Sequence changes in a nanobody against a GCN5-related N-acetyltransferase

The target is a GCN5-related N-acetyltransferase from the Terrabacteria group.

Target sequence: MTAPVTAALTPPATLTTDRLRLVPLGPEHLDDVMAALQHEEFQRLTGTHAHFRRADVERHLARVAAADDRADWAILRADDSAYLGEVVLNSLDAPNRSMNFRIALSGPDVVGRGYGTEATRAVVQYAFDVVRLHRLSLGVYAFNPRARRTYENCGFVHEGTERHALHWEGAWVDQHLMGMLATDPRA

Starting nanobody, numbered sequentially along the chain: EVQLLESGGGEVQPGGSLRLSCAASGFTFGDYAMSWYRQAPGKQREWVSVIDDEGLTDYAESVKGRFTISRDNAKNTLYLQMSSLRAEDTAVYYCVRLDVNPESLWGPSRPYWGQGTLVTVKP

Backbone model:
């Protein structure tokens, strides 16, 4: 069956967890995204070029809000609506029912509180149960073993390593490739 | 001030072993991820291994099964046990403190590098 997965991607549903609301990312989040982009790590995790301009970010937000082949959420804290980052399904391969997963928290003061894990679990459930994907994939840089452990705890499995995938601070760093199937155990 | 002092390098025959040490001072050692990088002659530095503050470890594919990273937080010391050494392991090895929040998905922002210790594996 090749049912159209795009119905659940334009726009994606709002997802609610104990502490989070994941809402469709759009132009109303421009100021929060601009603030997060002051951090080089957020630029790297979102694929944003170092010479980005506000107009480029605004155009990107409008594009992803209208796209039918990806789902982008703003991660909001449920009790005060603070912007905590974004989580994304992209690189749709509809015939093979697969997408790439990525997540970027907005700054160092947001991390280490379990928000990334909570958002990841919610999106994994949506991807398999609502979008009806068979497979999710992601990459995690080797210098961050905590992130790899977090993805393993969410049900992702190591599938390979890309050598020298990142040039960082004058050095080469590897990237682990991880995947998860709809039939795998979910944490 | 942050200081990282590597030791234990030297010459070794192929198939031999060495243990590298990195004495750390000027920061709370147990709060940080620590890493080894290396620079072979004529090449740029490359990642070798990492250990986070909770003891989770990872290794480059080229050294997996032959190298073991460990830490002794009571002695503020990082170790790299190297075995089954090969000519391609010849490099200057650097101890690195990663500025990574130990409870987060956030990657490192700025490394602090040691001065390095030379390992030479004879042909």
């Amino acid at each position: 069956m090749t049912a159209p997965v795009t119905a659940a991607l334009t726009p994606p549903a709002t997802l609610t967890t104990d502490r989070l609301r994941l809402v469709p990312l759009g132009p109303e989040h421009l100021d929060d995204v601009m603030a997060a982009l002051q951090h080089e790590e957020f630029q790297r995790l979102t694929g944003t070029h170092a010479h980005f301009r506000r107009a480029d970010v605004e155009r990107h937000l409008a594009r992803v809000a209208a796209a039918d082949d990806r789902a982008d959420w703003a991660i909001l804290r449920a009790d005060d609506s603070a912007y905590l980052g974004e989580v994304v399904l992209n690189s749709l391969d509809a015939p093979n029912r697969s997408m790439n997963f990525r997540i970027a928290l907005s700054g160092p003061d947001v991390v280490g509180r379990g928000y990334g894990t909570e958002a990841t679990r919610a999106v994994v459930q949506y991807a398999f149960d609502v979008v009806r994907l068979h497979r999710l994939s992601l990459g995690v840089y080797a210098f961050n073993p905590r992130a790899r452990r977090t993805y393993e705890n969410c049900g992702f499995v190591h599938e390979g390593t890309e050598r020298h995938a990142l040039h960082w601070e004058g050095a080469w760093v590897d990237q682990h490739l991880m995947g998860m199937l709809a039939t795998d155990p979910r944490a | 001030e942050v200081q990282l002092l590597e030791s234990g390098g030297g010459e070794v025959q192929p198939g031999g072993s060495l243990r590298l040490s990195c004495a750390a001072s000027g920061f709370t050692f147990g709060d940080y991820a620590m890493s080894w990088y290396r620079q072979a002659p004529g090449k740029q530095r490359e990642w070798v291994s990492v250990i986070d503050d909770e003891g989770l470890t990872d290794y480059a594919e080229s050294v997996k099964g032959r190298f073991t990273i460990s830490r002794d937080n009571a002695k503020n010391t990082l170790y790299l046990q190297m075995s089954s050494l090969r000519a391609e392991d010849t490099a200057v090895y650097y101890c690195v403190r990663l500025d990574v929040n130990p409870e987060s998905l956030w990657g490192p922002s700025r490394p602090y590098w040691g001065q390095g210790t030379l390992v030479t594996v004879k042909p």

All structures and binding outcomes described here are computed predictions, and none comes from a laboratory measurement.

1. The binder's Pro108, in CDR3, rests against the target's Phe143 and Trp168. With tryptophan in place of Pro108, does the variant lose or gain affinity relative to the starting design? It loses a great deal of predicted affinity, and the change is dropped. No reliable bound structure emerges, so it is only an inference that the large indole cannot fit where the compact proline ring sits.

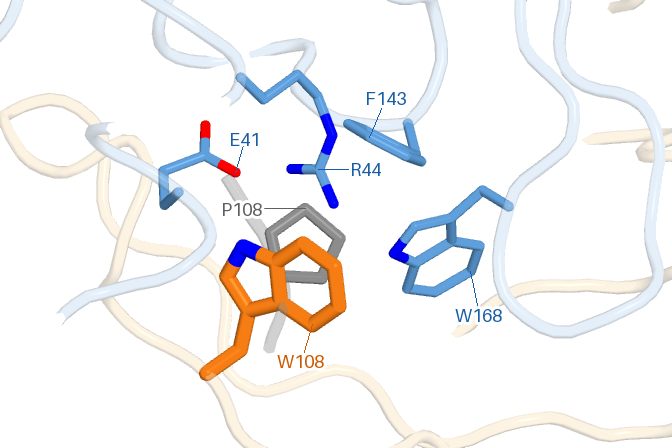
Tryptophan (orange) in place of Pro108 (gray), overlaid on the earlier design's pose, with target residues Glu41, Arg44, Phe143 and Trp168 in blue. Dashes in these pictures mark polar contacts in a single prediction; a bond that most other predictions lack is treated as absent in the text.

2. The binder's Asp52, in CDR2, forms a salt bridge with the target's Arg146, and the backbone of its CDR3 residue Gly107 hydrogen-bonds to the target's Glu41. Do glutamine in place of Asp52 and tyrosine in place of Gly107 disrupt association? Yes, predicted association is severely disrupted, so the starting design stays. The variant cannot be placed on the target with confidence. The lost charge, the added bulk or both could be responsible.

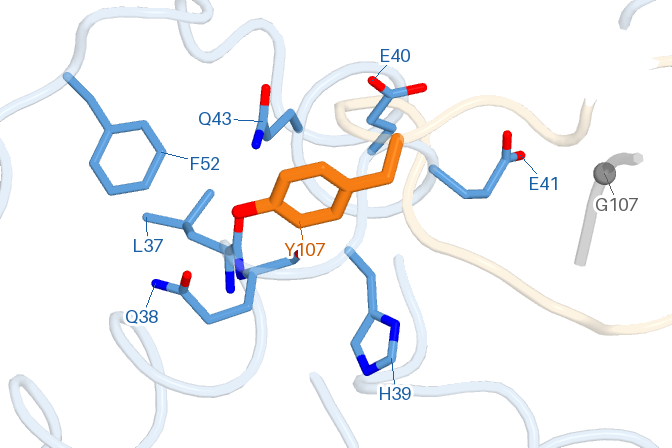
Tyrosine in place of Gly107, overlaid on the earlier design's pose, near the target's His39, Glu40, Glu41 and Gln43.

3. In CDR3, Ser104 only grazes the target's Asn144 and Arg146. The binder's Trp106 lies against the target's His39, Glu41, Gly107, Pro108 and Val111, and its backbone hydrogen-bonds to Asn144. How would asparagine in place of Ser104 and serine in place of Trp106 change the interaction? They are predicted to strengthen it, and both are carried forward. The backbone of Asn104 now bonds to the target's Asn144, and Ser106 touches the target's Leu45. The binder's Leu56 gains contact with the target's Pro145, while the binder's Gly107 loses its bond to Glu41. Removing the bulky ring may let the loop settle differently, but neither change can be credited alone.

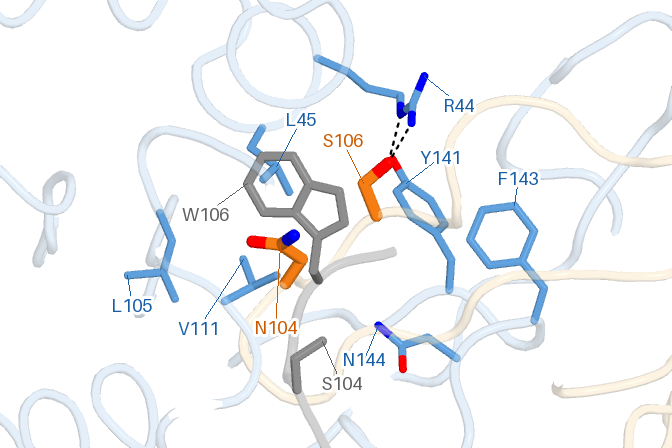
Asparagine in place of Ser104 and serine in place of Trp106, with the old binder overlaid on the new pose, near the target's Leu45, Val111 and Asn144.

4. Leu98, at the base of CDR3, contacts the target's Trp168. What is the binding outcome of valine in place of Leu98? A predicted reduction, so leucine stays. Valine still reaches Trp168, and the binder's Asp52 gains contact with the target's Pro145. These contacts do not explain the loss, though a shorter, beta-branched side chain may support the loop less well.

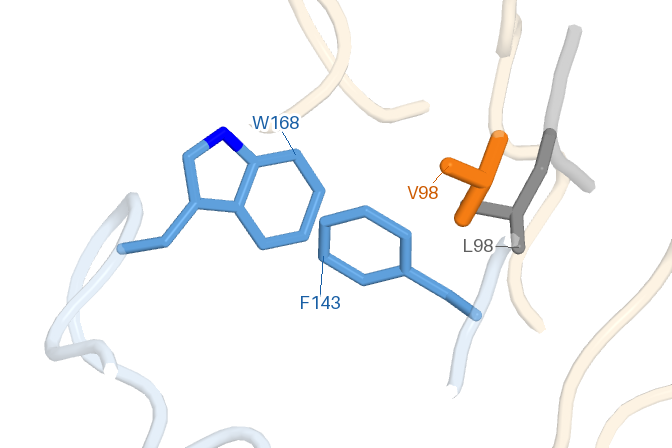
Valine in place of Leu98, beside the target's Phe143 and Trp168.

5. Pro111, near the end of CDR3, sits against the target's Trp168 and Glu169. With methionine in place of Pro111, does the variant bind more tightly or more loosely than the best design so far? More tightly, according to the prediction, and methionine is kept. Met111 only brushes the target's Phe143, Trp168 and Glu169, and the binder's Leu98 loses contact with Trp168. However, the binder's Asn104 gains a hydrogen bond to the backbone of the target's Leu105. The benefit may come from freeing the loop of proline's backbone constraint more than from anything methionine touches.

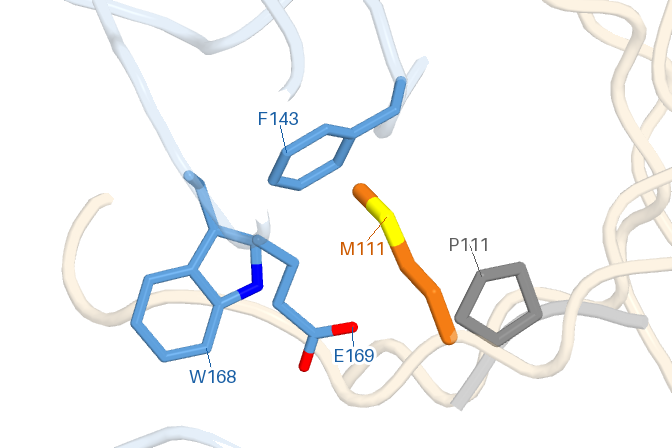
Methionine in place of Pro111, beside the target's Phe143, Trp168 and Glu169.

6. The binder's Pro108 now contacts the target's Arg44 and Trp168, and its neighbor Ser109 contacts the target's Phe143. Does the binder bind better with leucine in place of Pro108 and aspartate in place of Ser109? No, it is predicted to bind much worse, and neither change is kept. Leu108 lies against the target's Glu41, while Asp109 hardly reaches Arg44 and Trp168. The binder's Asn101 and Asn104 lose their hydrogen bonds to the target's Asn144 and Leu105, respectively. As with tryptophan at 108, losing proline may disturb the loop's fit, but here the new charge could also contribute.

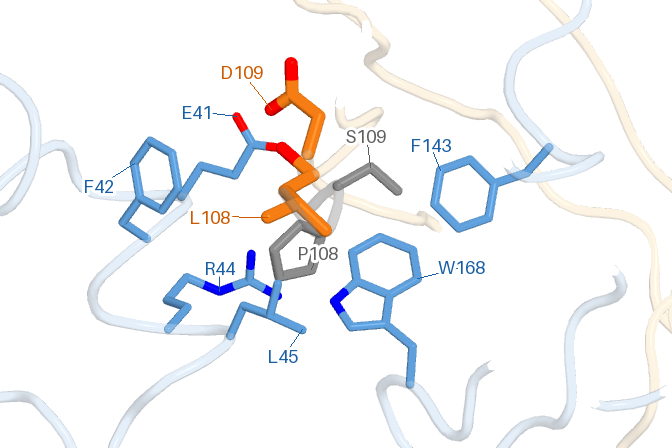
Leucine in place of Pro108 and aspartate in place of Ser109, near the target's Glu41, Arg44, Phe143 and Trp168.

7. Asn101, in CDR3, touches the target's Val111 and hydrogen-bonds through its backbone to the target's Asn144. Does the variant with tryptophan in place of Asn101 lose or gain affinity? It loses predicted affinity, so asparagine stays. Tryptophan keeps the backbone bond and spreads over the target's His39, Glu41, Ser106, Gly107, Pro108 and Val111, while the binder's Trp47 picks up the target's Val173. The added contacts do not account for the loss. Trp106 covers nearly the same patch in the starting design, which suggests that a large ring there is of little value.

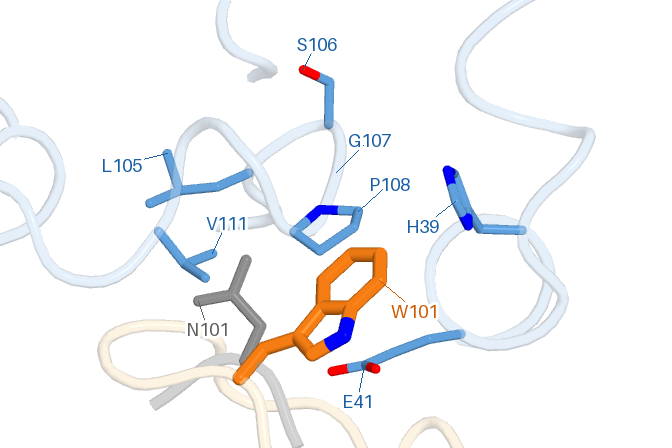
Tryptophan in place of Asn101, near the target's His39, Glu41, Pro108 and Val111.

8. In the best design so far, the binder's Gly107 makes only faint contact with the target's Arg44. Does proline in place of Gly107 disrupt association? No, predicted association is strongly promoted, and proline is carried forward. Its ring nestles against the target's Tyr141, Leu166 and Trp168, and the binder's framework residue Trp47 gains contact with the target's Val173. Proline probably helps in two ways, by covering a hydrophobic patch that glycine cannot fill and by stiffening the loop in a shape suited to binding.

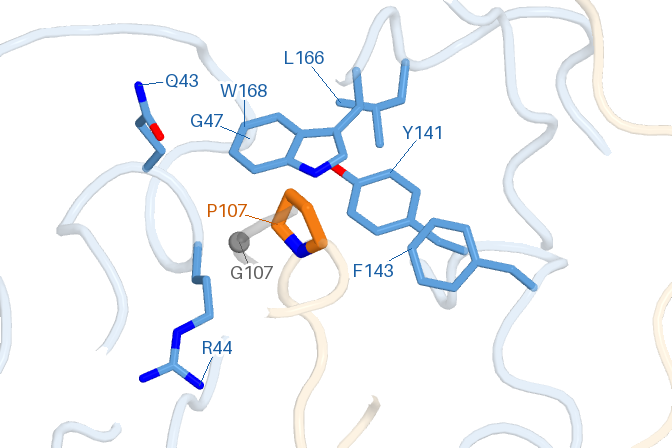
Proline in place of Gly107, near the target's Arg44, Tyr141, Leu166 and Trp168.

9. The binder's Asp52 touches the target's Pro145 and pairs with its positively charged Arg146. How would asparagine in place of Asp52 change the interaction? It is predicted to weaken it greatly, so aspartate stays. Asn52 keeps the Pro145 contact but loses the salt bridge. In CDR3, Pro102 also loses its backbone bond to the target's Thr150, and Glu103 its packing against the target's Gly114 and Gly116. Because asparagine is about the size of aspartate, charge is the likely cause, which also fits the earlier variant containing Gln52.

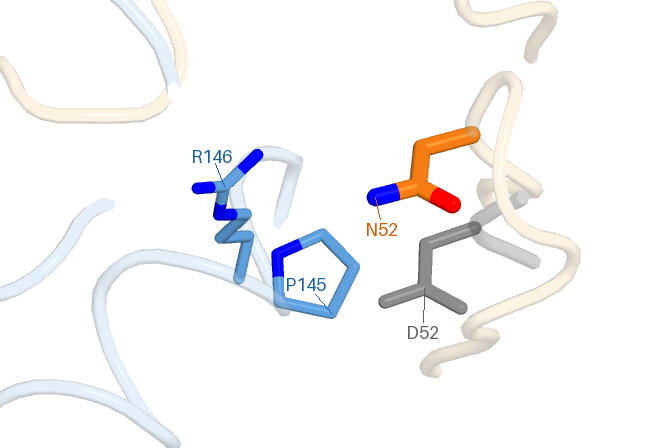
Asparagine in place of Asp52, beside the target's Pro145 and Arg146.

10. The binder's Pro102 leans on the target's Arg146, and its backbone hydrogen-bonds to the target's Thr150. What is the binding outcome of phenylalanine in place of Pro102? A reduction in computed binding, so proline stays. Phe102 still touches Arg146, but its backbone bonds to the target's Asn144, a partner that the binder's Asn101 loses. The binder's Glu103 trades its bonds to the target's Thr117 for one to the Gly114 backbone, and the binder's Ser109 meets the target's Glu41. Proline probably keeps this stretch aligned with its hydrogen-bond partners.

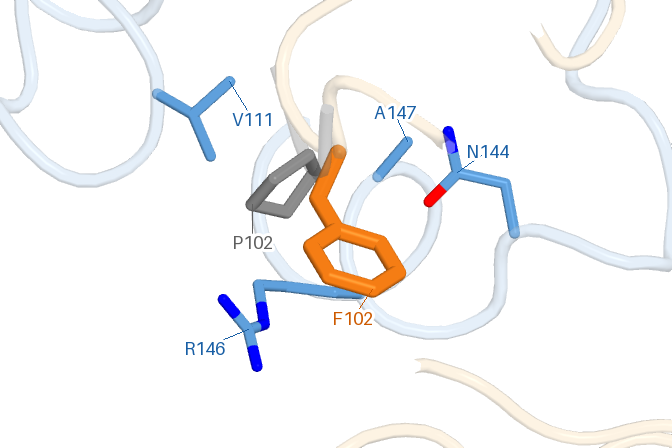
Phenylalanine in place of Pro102, near the target's Val111, Asn144, Arg146 and Ala147.

11. The binder's Glu103 lies against the target's Gly114 and Gly116. It hydrogen-bonds to the target backbone at Gly116 and Thr117, to the Thr117 side chain and, through its own backbone, to Tyr151. The binder's Pro107 covers the target's Tyr141, Leu166 and Trp168. With leucine in place of Glu103 and glutamine in place of Pro107, is binding tighter or looser? Far looser in the prediction, and both changes are discarded. There is no dependable bound pose to inspect. Leucine cannot make glutamate's side-chain hydrogen bonds, and glutamine is more polar and flexible than proline, so either could do the damage.

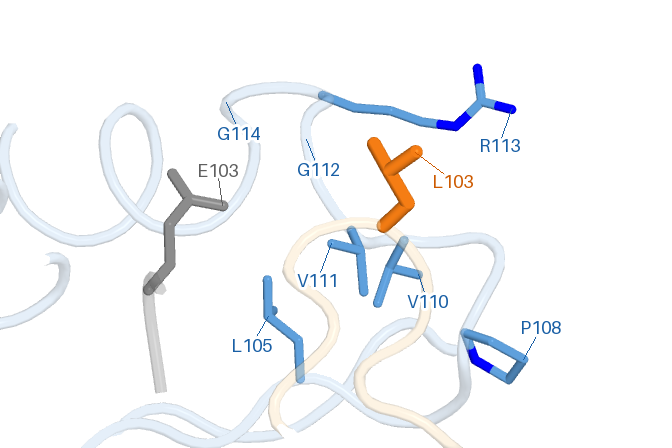
Leucine in place of Glu103, overlaid on the earlier design's pose, near the target's Val110, Val111, Gly112 and Gly114.

12. Val50, in CDR2, contacts the target's Phe143 and Pro145, while the binder's Ser109 just skims the target's Glu40. Does the binder bind better with tryptophan in place of Val50 and histidine in place of Ser109? No, modelled binding is much worse, and the best design so far stands. Trp50 keeps only the Pro145 contact, and His109 touches the target's Glu41. The binder's Asp52 and Leu56 come away from Pro145, and its Trp47 from the target's Val173. New contacts, including a salt bridge from the binder's Glu54 to the target's Arg149, do not compensate. Tryptophan may crowd CDR2, although histidine's share is unknown.

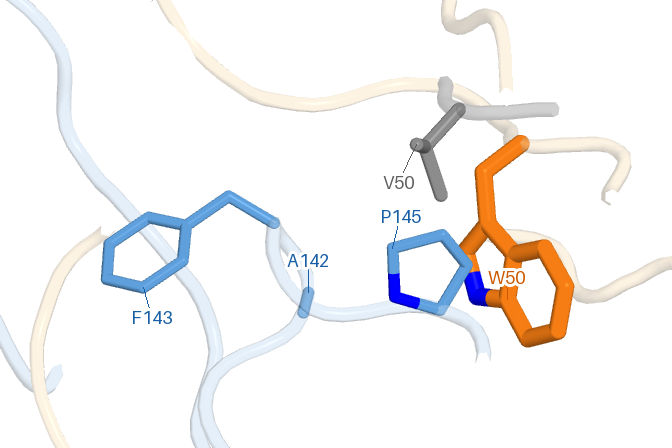
Tryptophan in place of Val50, beside the target's Ala142, Phe143 and Pro145.

13. The backbone of the binder's Asn101 bonds to the target's Asn144, and the binder's Ser109 is in slight contact with the target's Glu40. With glycine in place of Asn101 and aspartate in place of Ser109, does the variant lose or gain affinity? Predicted affinity falls sharply, and neither change is kept. Gly101 loses the bond and only grazes the target's Val111, while Asp109 sits against the target's similarly charged Glu41. The binder's Trp47, Val100 and Pro102 lose contacts, although its Asp58 gains a salt bridge with the target's Arg148. Charge repulsion and a slacker loop are both plausible causes.

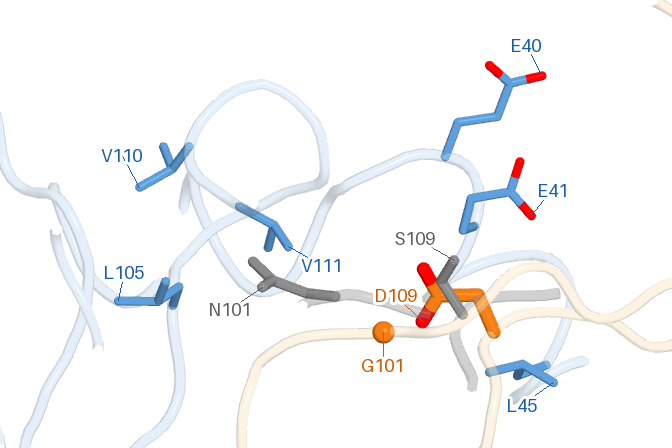
Glycine in place of Asn101 and aspartate in place of Ser109, near the target's Glu40, Glu41 and Val111.

14. The binder's Met111 now rests on the target's Glu169. Does tyrosine in place of Met111 disrupt association? No, predicted association is essentially unaffected, and methionine stays. Tyrosine touches both Trp168 and Glu169 on the target, while the binder's Asp52 loses contact with the target's Pro145. That two such different side chains perform alike fits the idea that this position benefits mainly from the absence of proline.

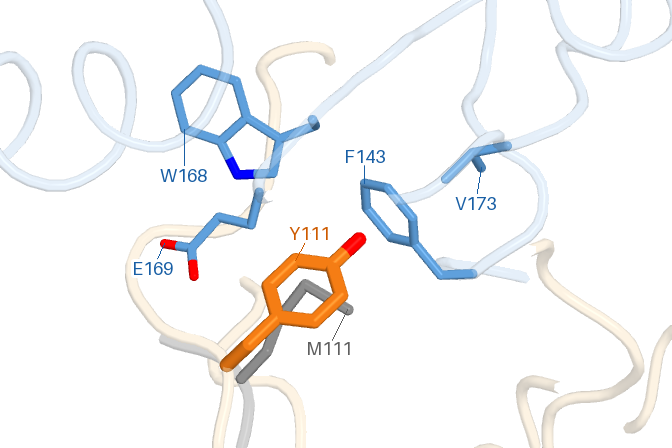
Tyrosine in place of Met111, near the target's Phe143, Trp168, Glu169 and Val173.

15. The binder's Leu105, in the middle of CDR3, sits among the target's Phe101, Ile103, Leu138, Val140 and Tyr151, and shares a backbone-to-backbone hydrogen bond with Ile103. How would glycine in place of Leu105 change the interaction? It is expected to weaken it, so leucine stays. Gly105 makes only marginal contact with the target's Ile103 and Tyr141, and the backbone bond is gone. The binder's Leu98 and Val100 leave the target's Phe143, and its Pro102 loses the bond to the target's Thr150, though its Asp58 pairs with the target's Arg148. Emptying a hydrophobic pocket is the likely cost.

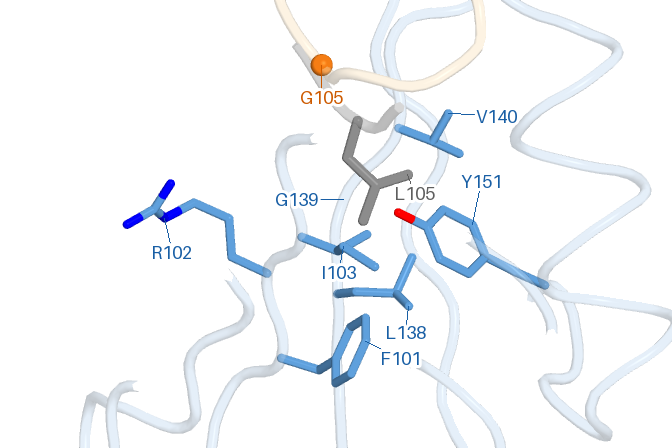
Glycine in place of Leu105, among the target's Phe101, Ile103, Leu138, Val140 and Tyr151.

16. The binder's Asn104 contacts the target's Ala104 and Leu105 and hydrogen-bonds to the backbone of that leucine. What is the binding outcome of tyrosine in place of Asn104? A large predicted reduction, so asparagine stays. Tyrosine gives up that bond and lies against the target's Gly116, Ala147 and Thr150. The binder's Pro102 and Glu103 lose their bonds to the target's Thr150 and the Thr117 backbone, respectively. New links from the binder's Asp58 and Glu103 to the target's Arg148 and Gly114 do not make up for this. The ring is probably too large for asparagine's site and displaces its neighbors.

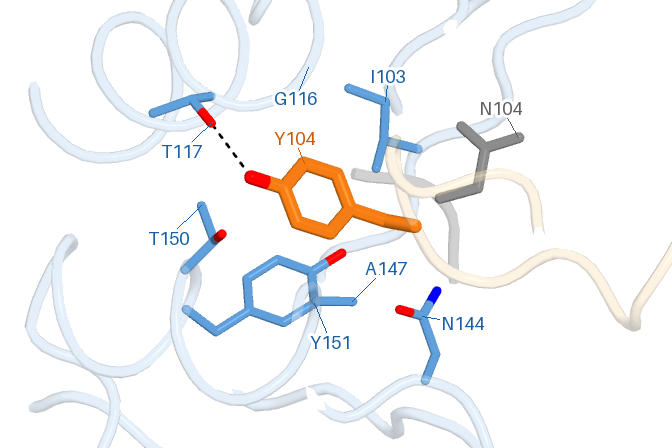
Tyrosine in place of Asn104, near the target's Gly116, Thr117, Ala147 and Thr150.

The best design overall is variant 8, with asparagine in place of Ser104, serine in place of Trp106, proline in place of Gly107 and methionine in place of Pro111. It is predicted to bind far better than the starting design, and its interface is modelled with confidence.

Its sequence: EVQLLESGGGEVQPGGSLRLSCAASGFTFGDYAMSWYRQAPGKQREWVSVIDDEGLTDYAESVKGRFTISRDNAKNTLYLQMSSLRAEDTAVYYCVRLDVNPENLSPPSRMYWGQGTLVTVKP

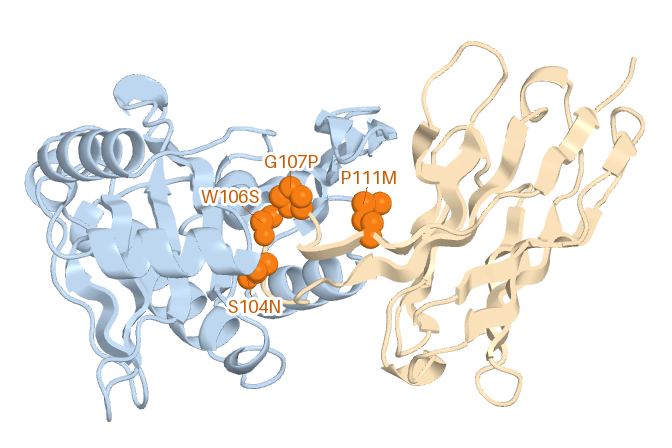
The whole final complex, with the target in pale blue, the binder in pale orange and the side chains that differ from the start as orange spheres.

Against this target, the predictions favor a CDR3 that combines well-placed hydrogen bonds with compact hydrophobic contacts. Binder position 104 suits a small polar side chain, asparagine, that bonds to the backbone of the target's Leu105. Binder position 105 suits leucine, which fills the pocket around the target's Phe101, Ile103 and Val140. The binder's Glu103 supplies a hydrogen-bond network at the target's Gly116 and Thr117, although no variant tests it alone. Proline is favored at binder position 107, against the target's Tyr141, Leu166 and Trp168, and also at binder positions 102 and 108. At binder position 111, methionine does better than proline, and tyrosine serves about as well as methionine.

In CDR2, the predictions favor a negative charge at position 52, which joins the binder's Asp53 and Glu54 around the target's Arg146. The framework residues Arg45 and Trp47 form backbone bonds with the target's Trp172, but no variant changes them. The predictions argue against large aromatic side chains at binder positions 101, 102, 104 and 108, and against shortening the binder's Leu98 or Leu105. Tryptophan at binder position 50 or 106 and aspartate at 109, near the target's Glu41, also look unfavorable, though that evidence comes only from paired changes.